Side-chain replacements in a minibinder against Cas2 3

The target was the bacterial CRISPR-associated endoribonuclease Cas2 3.

Target sequence: MPYLIVTYDIAEERVNKVRKILKKYFMWVQNSVFEGEITEGKLLKCKLELEKVIDKEVDSVYFYSLENRLNYRKTVLGIEKEITGNIL

Starting sequence of the 93-residue minibinder: SPPPTPAEERRFRRFLRRAERYRDGADERDERIQALYAQAESAETDAAILSELRTMIRLRTQALASLRRALKDAKTPENRRQLVPLYEKAIAM

Co-folded model of the target and the binder:
Amino acid sequence: MPYLIVTYDIAEERVNKVRKILKKYFMWVQNSVFEGEITEGKLLKCKLELEKVIDKEVDSVYFYSLENRLNYRKTVLGIEKEITGNIL
Amino acid sequence: SPPPTPAEERRFRRFLRRAERYRDGADERDERIQALYAQAESAETDAAILSELRTMIRLRTQALASLRRALKDAKTPENRRQLVPLYEKAIAM
């Protein structure tokens, strides 16, 4: 059962709804950070709930899956822009 | 293209400097994590690694947010190019 650290960058008008959803699945740790163990089925449910609230063009939710507390893998729900293409 | 206004330049510098401070804080946490990896594995070192990871991840998220704000006021190609290495590093996490 994976252990996740979840952080986010959500517009102010949507951030309280996102926090409410995350509190159902994870424990609040600090500002913009939640974490905990979750089944893959519950993680899918969590992501589906978030998708109904976020604006994927401007909001981001980052999931860091800890494999043995020494390593992690990141996935993103929402935008993670390649800024080099947008800067130049 | 027209030069940035003084207000645009001030906001750009403010958020760029903020992003740099978040990046430096995250790098410090990464160094602590590397030092903890070198210690004998134990419940105590695992808890310390997790604590540093939480903070490092938060600081990198804050760096990304600061870079997005700086980008809004980065009106010259030179100012926009200053953002590239910071953004690439934060995304690679």
């Amino acid at each position: 059962m994976p252990y996740l650290i979840v952080t986010y960058d959500i517009a102010e008008e949507r951030v309280n709804k996102v926090r409410k959803i995350l509190k159902k699945y994870f424990m609040w740790v600090q500002n913009s950070v939640f974490e905990g163990e979750i089944t893959e089925g519950k993680l899918l449910k969590c992501k589906l709930e978030l998708e109904k609230v976020i604006d994927k063009e401007v909001d981001s939710v980052y999931f860091y899956s800890l494999e043995n507390r020494l390593n992690y893998r990141k996935t993103v729900l929402g935008i993670e822009k390649e800024i080099t293409g947008n800067i130049l | 293209s027209p030069p940035p206004t003084p207000a645009e330049e001030r906001r750009f510098r403010r958020f760029l400097r903020r992003a740099e401070r978040y990046r430096d804080g995250a790098d410090e946490r990464d160094e602590r994590i590397q030092a903890l990896y070198a210690q004998a594995e134990s419940a105590e070192t695992d808890a310390a690694i997790l604590s540093e990871l939480r903070t490092m991840i938060r600081l990198r998220t804050q760096a990304l947010a600061s870079l997005r704000r700086a980008l809004k006021d980065a009106k010259t190609p030179e100012n926009r190019r200053q953002l590239v290495p910071l953004y690439e590093k934060a995304i690679a996490m």

All structures and effects on binding described here are computed predictions, and none was measured.

Swapping in R68K was predicted to leave the design a weaker binder of the target. In the starting design, which served as the parent sequence, R68 on the binder's second helix formed a salt bridge with target D9. Lysine kept the positive charge, yet the variant could not be placed reliably on the target. Its shorter reach and fewer hydrogen-bond donors may have mattered in this background.

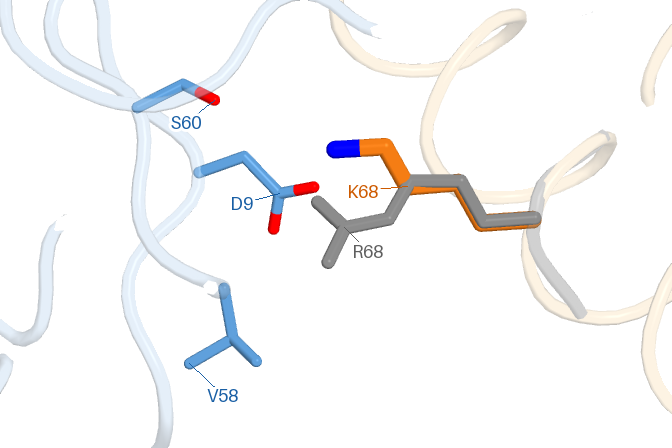
R68K is overlaid on the parent's pose, with the old side chain in gray, the new one in orange and target D9, V58 and S60 in blue. Throughout, dashed lines are the polar contacts of just the one model drawn; some don't hold up in repeat predictions, and the text doesn't count them.

When the binder carried R81E, its predicted affinity for the target fell. R81, on the third helix, had rested against target L88, and no dependable binding pose emerged with glutamate. L88 ends the target chain as given, so an acid near its terminal carboxylate may have been unwelcome.

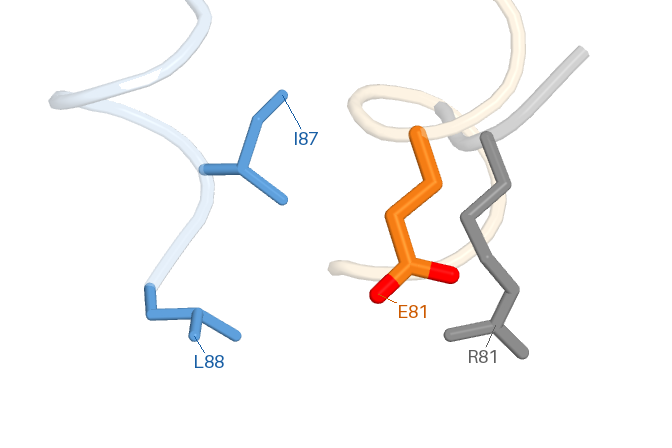
The binder's R81E replacement is shown beside target I87 and L88.

With A65R, the binder held the target about as firmly in the prediction. A65, on the second helix, had only grazed target D9, whereas arginine lay against it and formed a salt bridge. Elsewhere, binder Y37 and R60 gained hydrogen bonds to target N71 and Y72, respectively, while binder V84 lost contact with target T84. A second charged partner for D9 may have added little, since binder R68 already supplied one. The replacement was not carried forward.

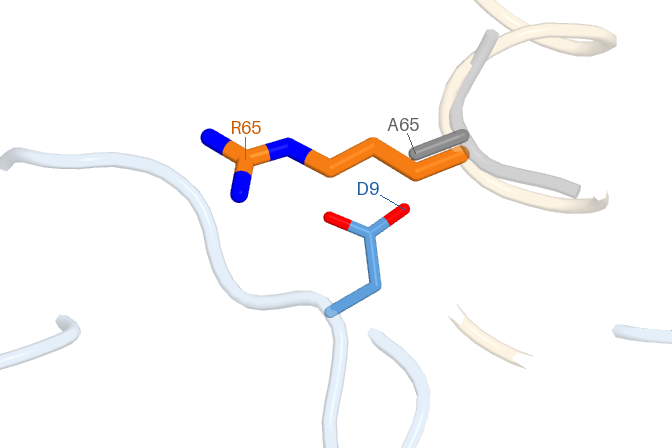
The binder's A65R replacement is shown with target D9.

L50M was predicted to be strongly detrimental to binding relative to the parent sequence. L50, on the second helix, had made only glancing contact with target I5, E35 and L66, but with methionine the complex had no well-defined arrangement. Those light contacts did not explain so large a loss. Branched leucine may have supported the local packing in a way that flexible methionine could not.

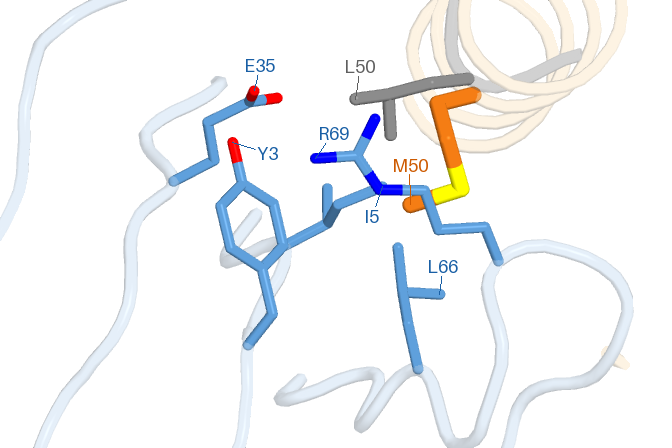
L50M is overlaid on the parent's pose near target Y3, I5, E35, L66 and R69.

In the R54F variant, predicted recognition of the target was far poorer than in the parent sequence. R54, on the second helix, had packed against target V29 and E35 and formed a salt bridge with the latter. The variant found no convincing position on the target. Phenylalanine offers nonpolar surface but cannot pair with a carboxylate, so the lost charge pair was a likely cause.

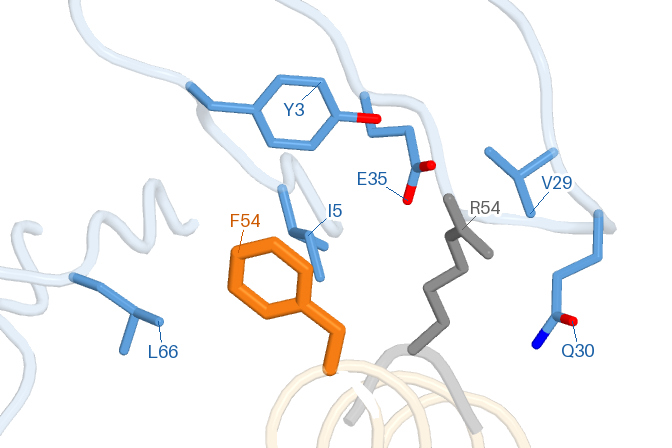
R54F is shown among target Y3, I5, V29, Q30, E35 and L66.

Relative to the parent sequence, R81M greatly weakened the modelled association with the target. Methionine might have been expected to imitate arginine's packing on target L88, but the binder's placement became uncertain. Both an acidic and a neutral replacement had now fared badly, suggesting a role for the positive charge. The contacts did not show why methionine cost more than glutamate.

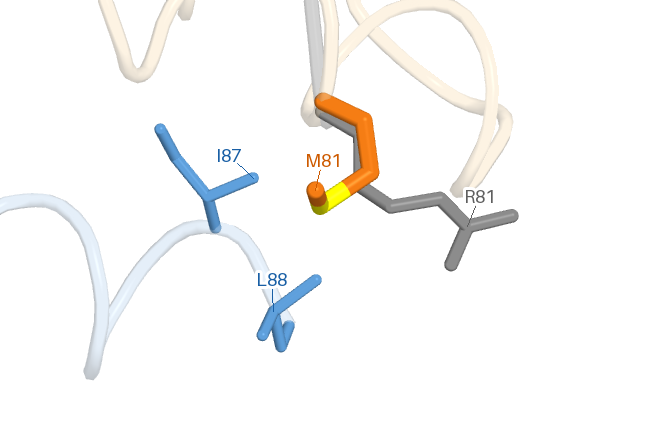
R81M is overlaid on the parent's pose beside target I87 and L88.

Swapping in R80I was predicted to make the design a much weaker binder. R80, on the third helix, had lain against target I87 and hydrogen-bonded to its backbone. No reliable pose was obtained with isoleucine. Its side chain cannot make that bond, and its branching close to the backbone may also have suited the helix poorly.

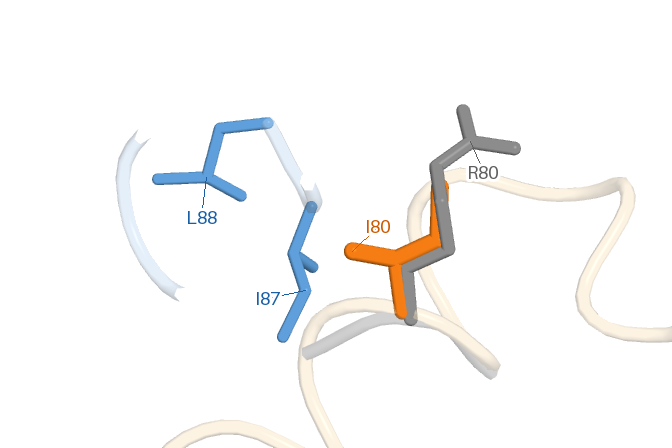
R80I is overlaid on the parent's pose next to target I87 and L88.

When the binder carried L83W, its computed affinity dropped. L83, also on the third helix, had just brushed target I87. A larger side chain could in principle have extended that contact, but the variant did not settle into a clear binding mode. The indole may have been too bulky for the space.

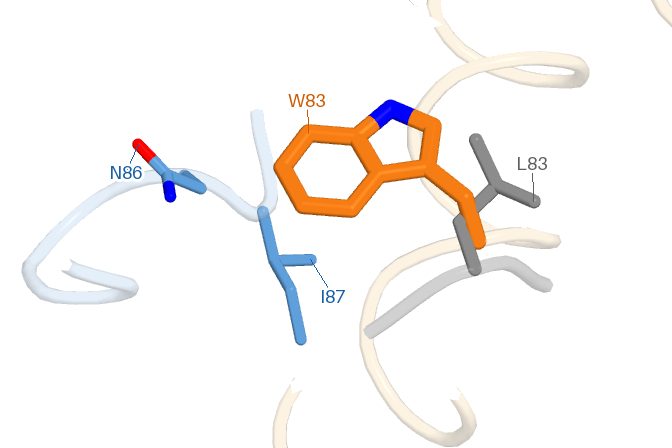
L83W is shown with target N86 and I87.

With L50H, the binder was predicted to hold the target far less firmly. Leucine's light contacts with target I5, E35 and L66 again gave way to an ill-defined complex. Since both polar histidine and nonpolar methionine were costly, the shape of leucine probably mattered as well as its hydrophobicity.

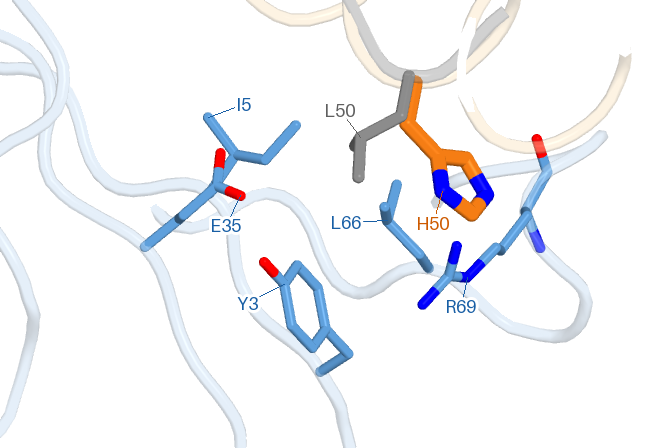
L50H is overlaid on the parent's pose among target Y3, I5, E35, L66 and R69.

R58W was predicted to benefit binding relative to the parent sequence. R58, on the second helix, had hydrogen-bonded to target Q30 and packed against Q30 and V33. Tryptophan retained only the contact with V33. Nearby, however, binder L53 gained packing on target L66, binder T61 gained packing on target T7, and binder R60 formed a hydrogen bond to target Y72, although binder E88 lost contact with target T84. The broad indole may have suited the nonpolar valine and seated the helix better against the target's strands. This variant became the parent sequence.

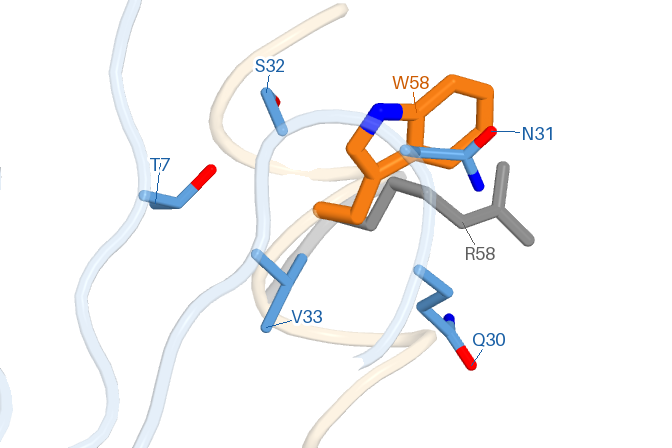
R58W is shown with target T7, Q30, N31, S32 and V33.

In the L53Y variant, modelled recognition of the target was poorer than in the new parent sequence. L53, on the second helix, had fitted against target I5, L66 and Y72, of which tyrosine kept only Y72. A salt bridge appeared between binder E41 and target R69 but evidently did not compensate. This hydrophobic patch seemed to suit a compact aliphatic side chain better than a long ring with a polar tip.

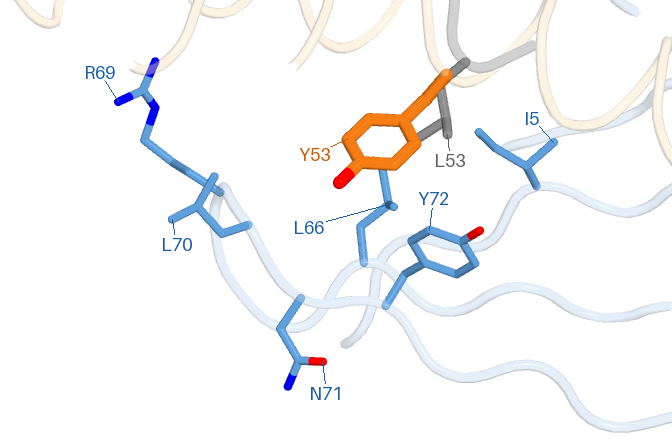
L53Y is shown among target I5, L66, R69, L70, N71 and Y72.

Relative to the parent sequence, L67N sharply weakened the predicted association. L67, on the second helix, had no consistent contact with the target, so lost interface contacts could not explain why the variant lacked a trustworthy pose. Asparagine is polar and a poor helix former, and it may have disturbed the binder's own fold.

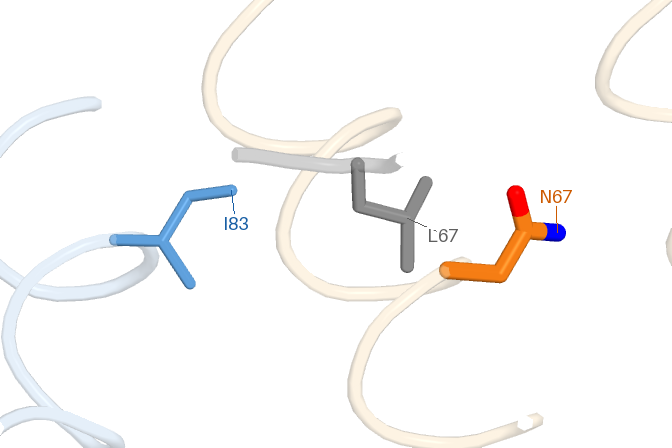
L67N is overlaid on the parent's pose near target I83.

Swapping in Y37L was expected to leave a far weaker binder. From the first helix, Y37 had packed against target R69 and hydrogen-bonded to the backbone of target R69 and L70. With leucine, the binding geometry was unresolved. Lacking both the reach and the hydroxyl of tyrosine, leucine presumably could not secure this target loop.

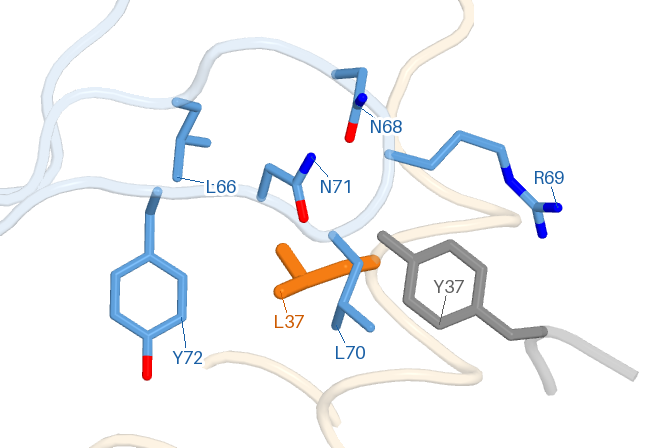
Y37L is overlaid on the parent's pose beside target L66, N68, R69, L70, N71 and Y72.

When the binder carried R68K, this time alongside W58, its predicted affinity rose. In the parent sequence, R68 had formed a salt bridge with target D9 and hydrogen bonds to target S60 and the backbone of target I79. Lysine kept the salt bridge and the S60 bond, bonded to the backbone of target V58 instead of I79, and packed against target D9 and I83. Binder T61 also gained contact with target Y8, while binder L53 lost its contact with target L66.

The same replacement had been unfavorable in the starting design, and the two backgrounds differed only by R58W. Tryptophan may have positioned the helix so that the shorter lysine fitted well. R58W/R68K became the parent sequence.

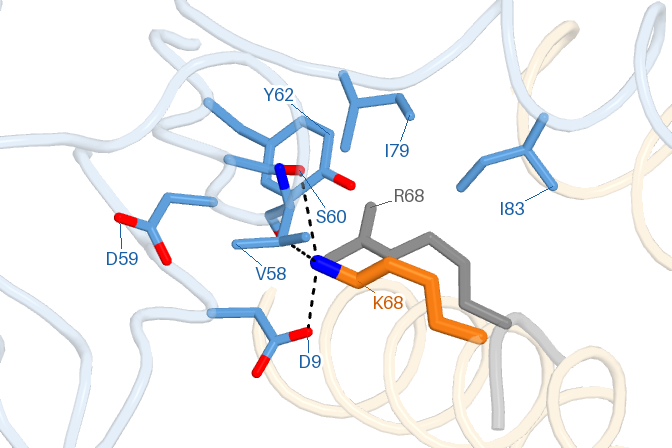
R68K is shown with target D9, V58, D59, S60, Y62, I79 and I83.

With R60N, the binder was predicted to hold the target much more firmly. R60, on the second helix, had hydrogen-bonded to target Y72, whereas asparagine merely skimmed target Y64. Binder W58 gained packing on target Q30, but binder T61 lost contact with target Y8, and binder K68 lost its packing on target D9 and its bond to target S60. These contacts did not account for the large gain. One possibility was that removing a long, charged side chain relieved crowding or a desolvation cost beside the target's tyrosines. R58W/R60N/R68K became the parent sequence.

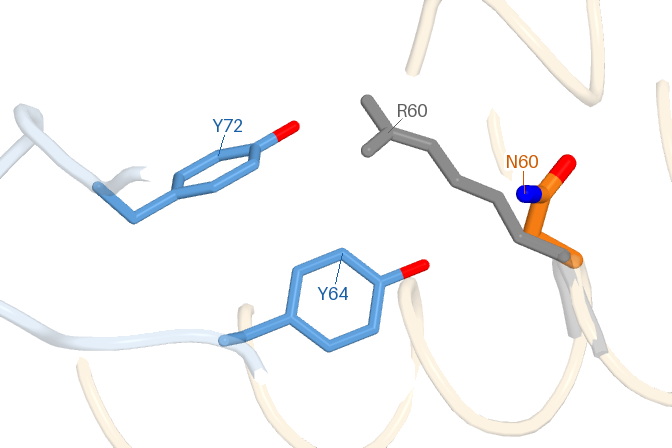
R60N is shown with target Y64 and Y72.

A90W was predicted to be highly detrimental relative to that parent sequence. At this third-helix position, alanine and tryptophan alike made only marginal contact with target K74. Binder K68 regained its packing on target D9 and its bond to target S60, and binder L71 met target I83. However, binder R54, W58 and Y87 lost their packing on target V29, Q30 and T84, respectively. The added bulk may have shifted the binder without finding a useful contact of its own.

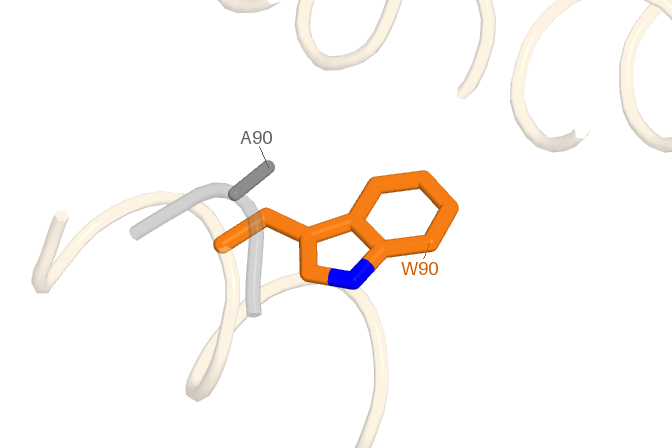
The binder's A90W replacement is shown with no target residue close enough to be drawn.

In the R80V variant, computed recognition of the target was far poorer than in the parent sequence. In this background R80 only lightly touched target I87, and valine actually packed against it. Binder K68 gained packing on target D9, while binder I91 lost contact with target K81. These modest changes did not explain the size of the loss. As with isoleucine, removing the charge or putting a beta-branched residue in the helix may have been responsible, and the replacement was not kept.

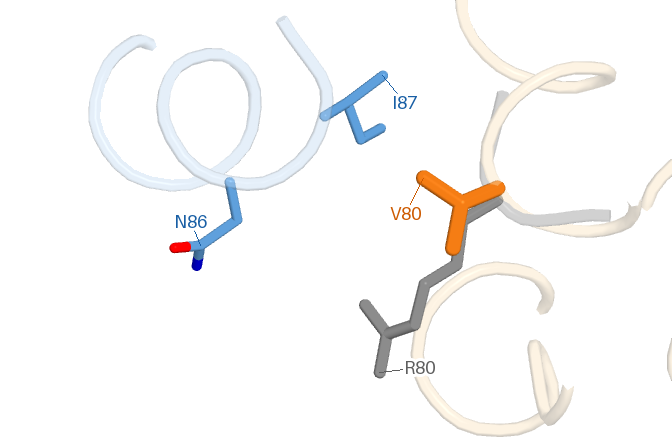
R80V is shown beside target N86 and I87.

The best design overall was R58W/R60N/R68K. It had a confidently modelled interface and was predicted to bind far better than the starting design.

Final sequence: SPPPTPAEERRFRRFLRRAERYRDGADERDERIQALYAQAESAETDAAILSELRTMIWLNTQALASLKRALKDAKTPENRRQLVPLYEKAIAM

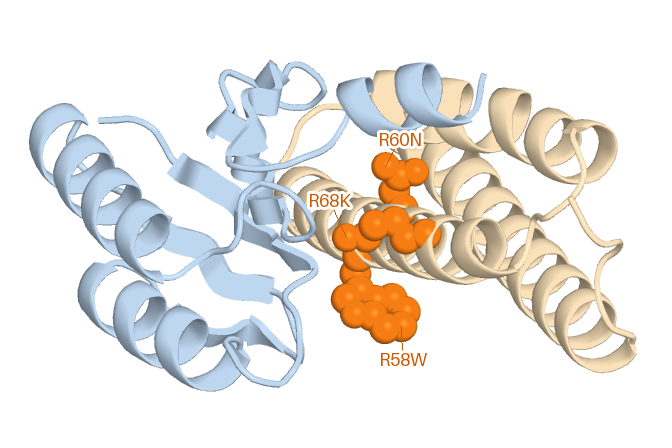
The whole final complex is shown with the target in pale blue, the binder in pale orange and the side chains changed by R58W/R60N/R68K as orange spheres.

Taken together, the predictions favored a binder whose second helix lay along the target's strands and combined nonpolar packing with specific charge pairs. In the final model, binder L53 met target Y72, I57 covered target I5, T7 and Y64, and L64 rested on target Y62, while binder T61 hydrogen-bonded to target T7. A large aromatic was preferred at binder position 58, where tryptophan packed on target Q30 and V33 and bonded to the backbone of target N31. Target E35 and D9 each took a basic partner, binder R54 and K68, with lysine preferred only once W58 was present. At binder position 60, small, neutral asparagine was much better than arginine.

On the flanks, the predictions favored tyrosine at binder position 37 against target R69, which binder E41, T45 and D46 also engaged. Binder V84, Y87 and I91 supplied hydrophobic contact with the target's C-terminal stretch. The predictions also favored keeping leucine at binder positions 50 and 67 and arginine at 80 and 81, even where direct contact was sparse. They argued against bulky aromatics at binder positions 53, 54, 83 and 90, and against assuming that a position with little target contact was free to change.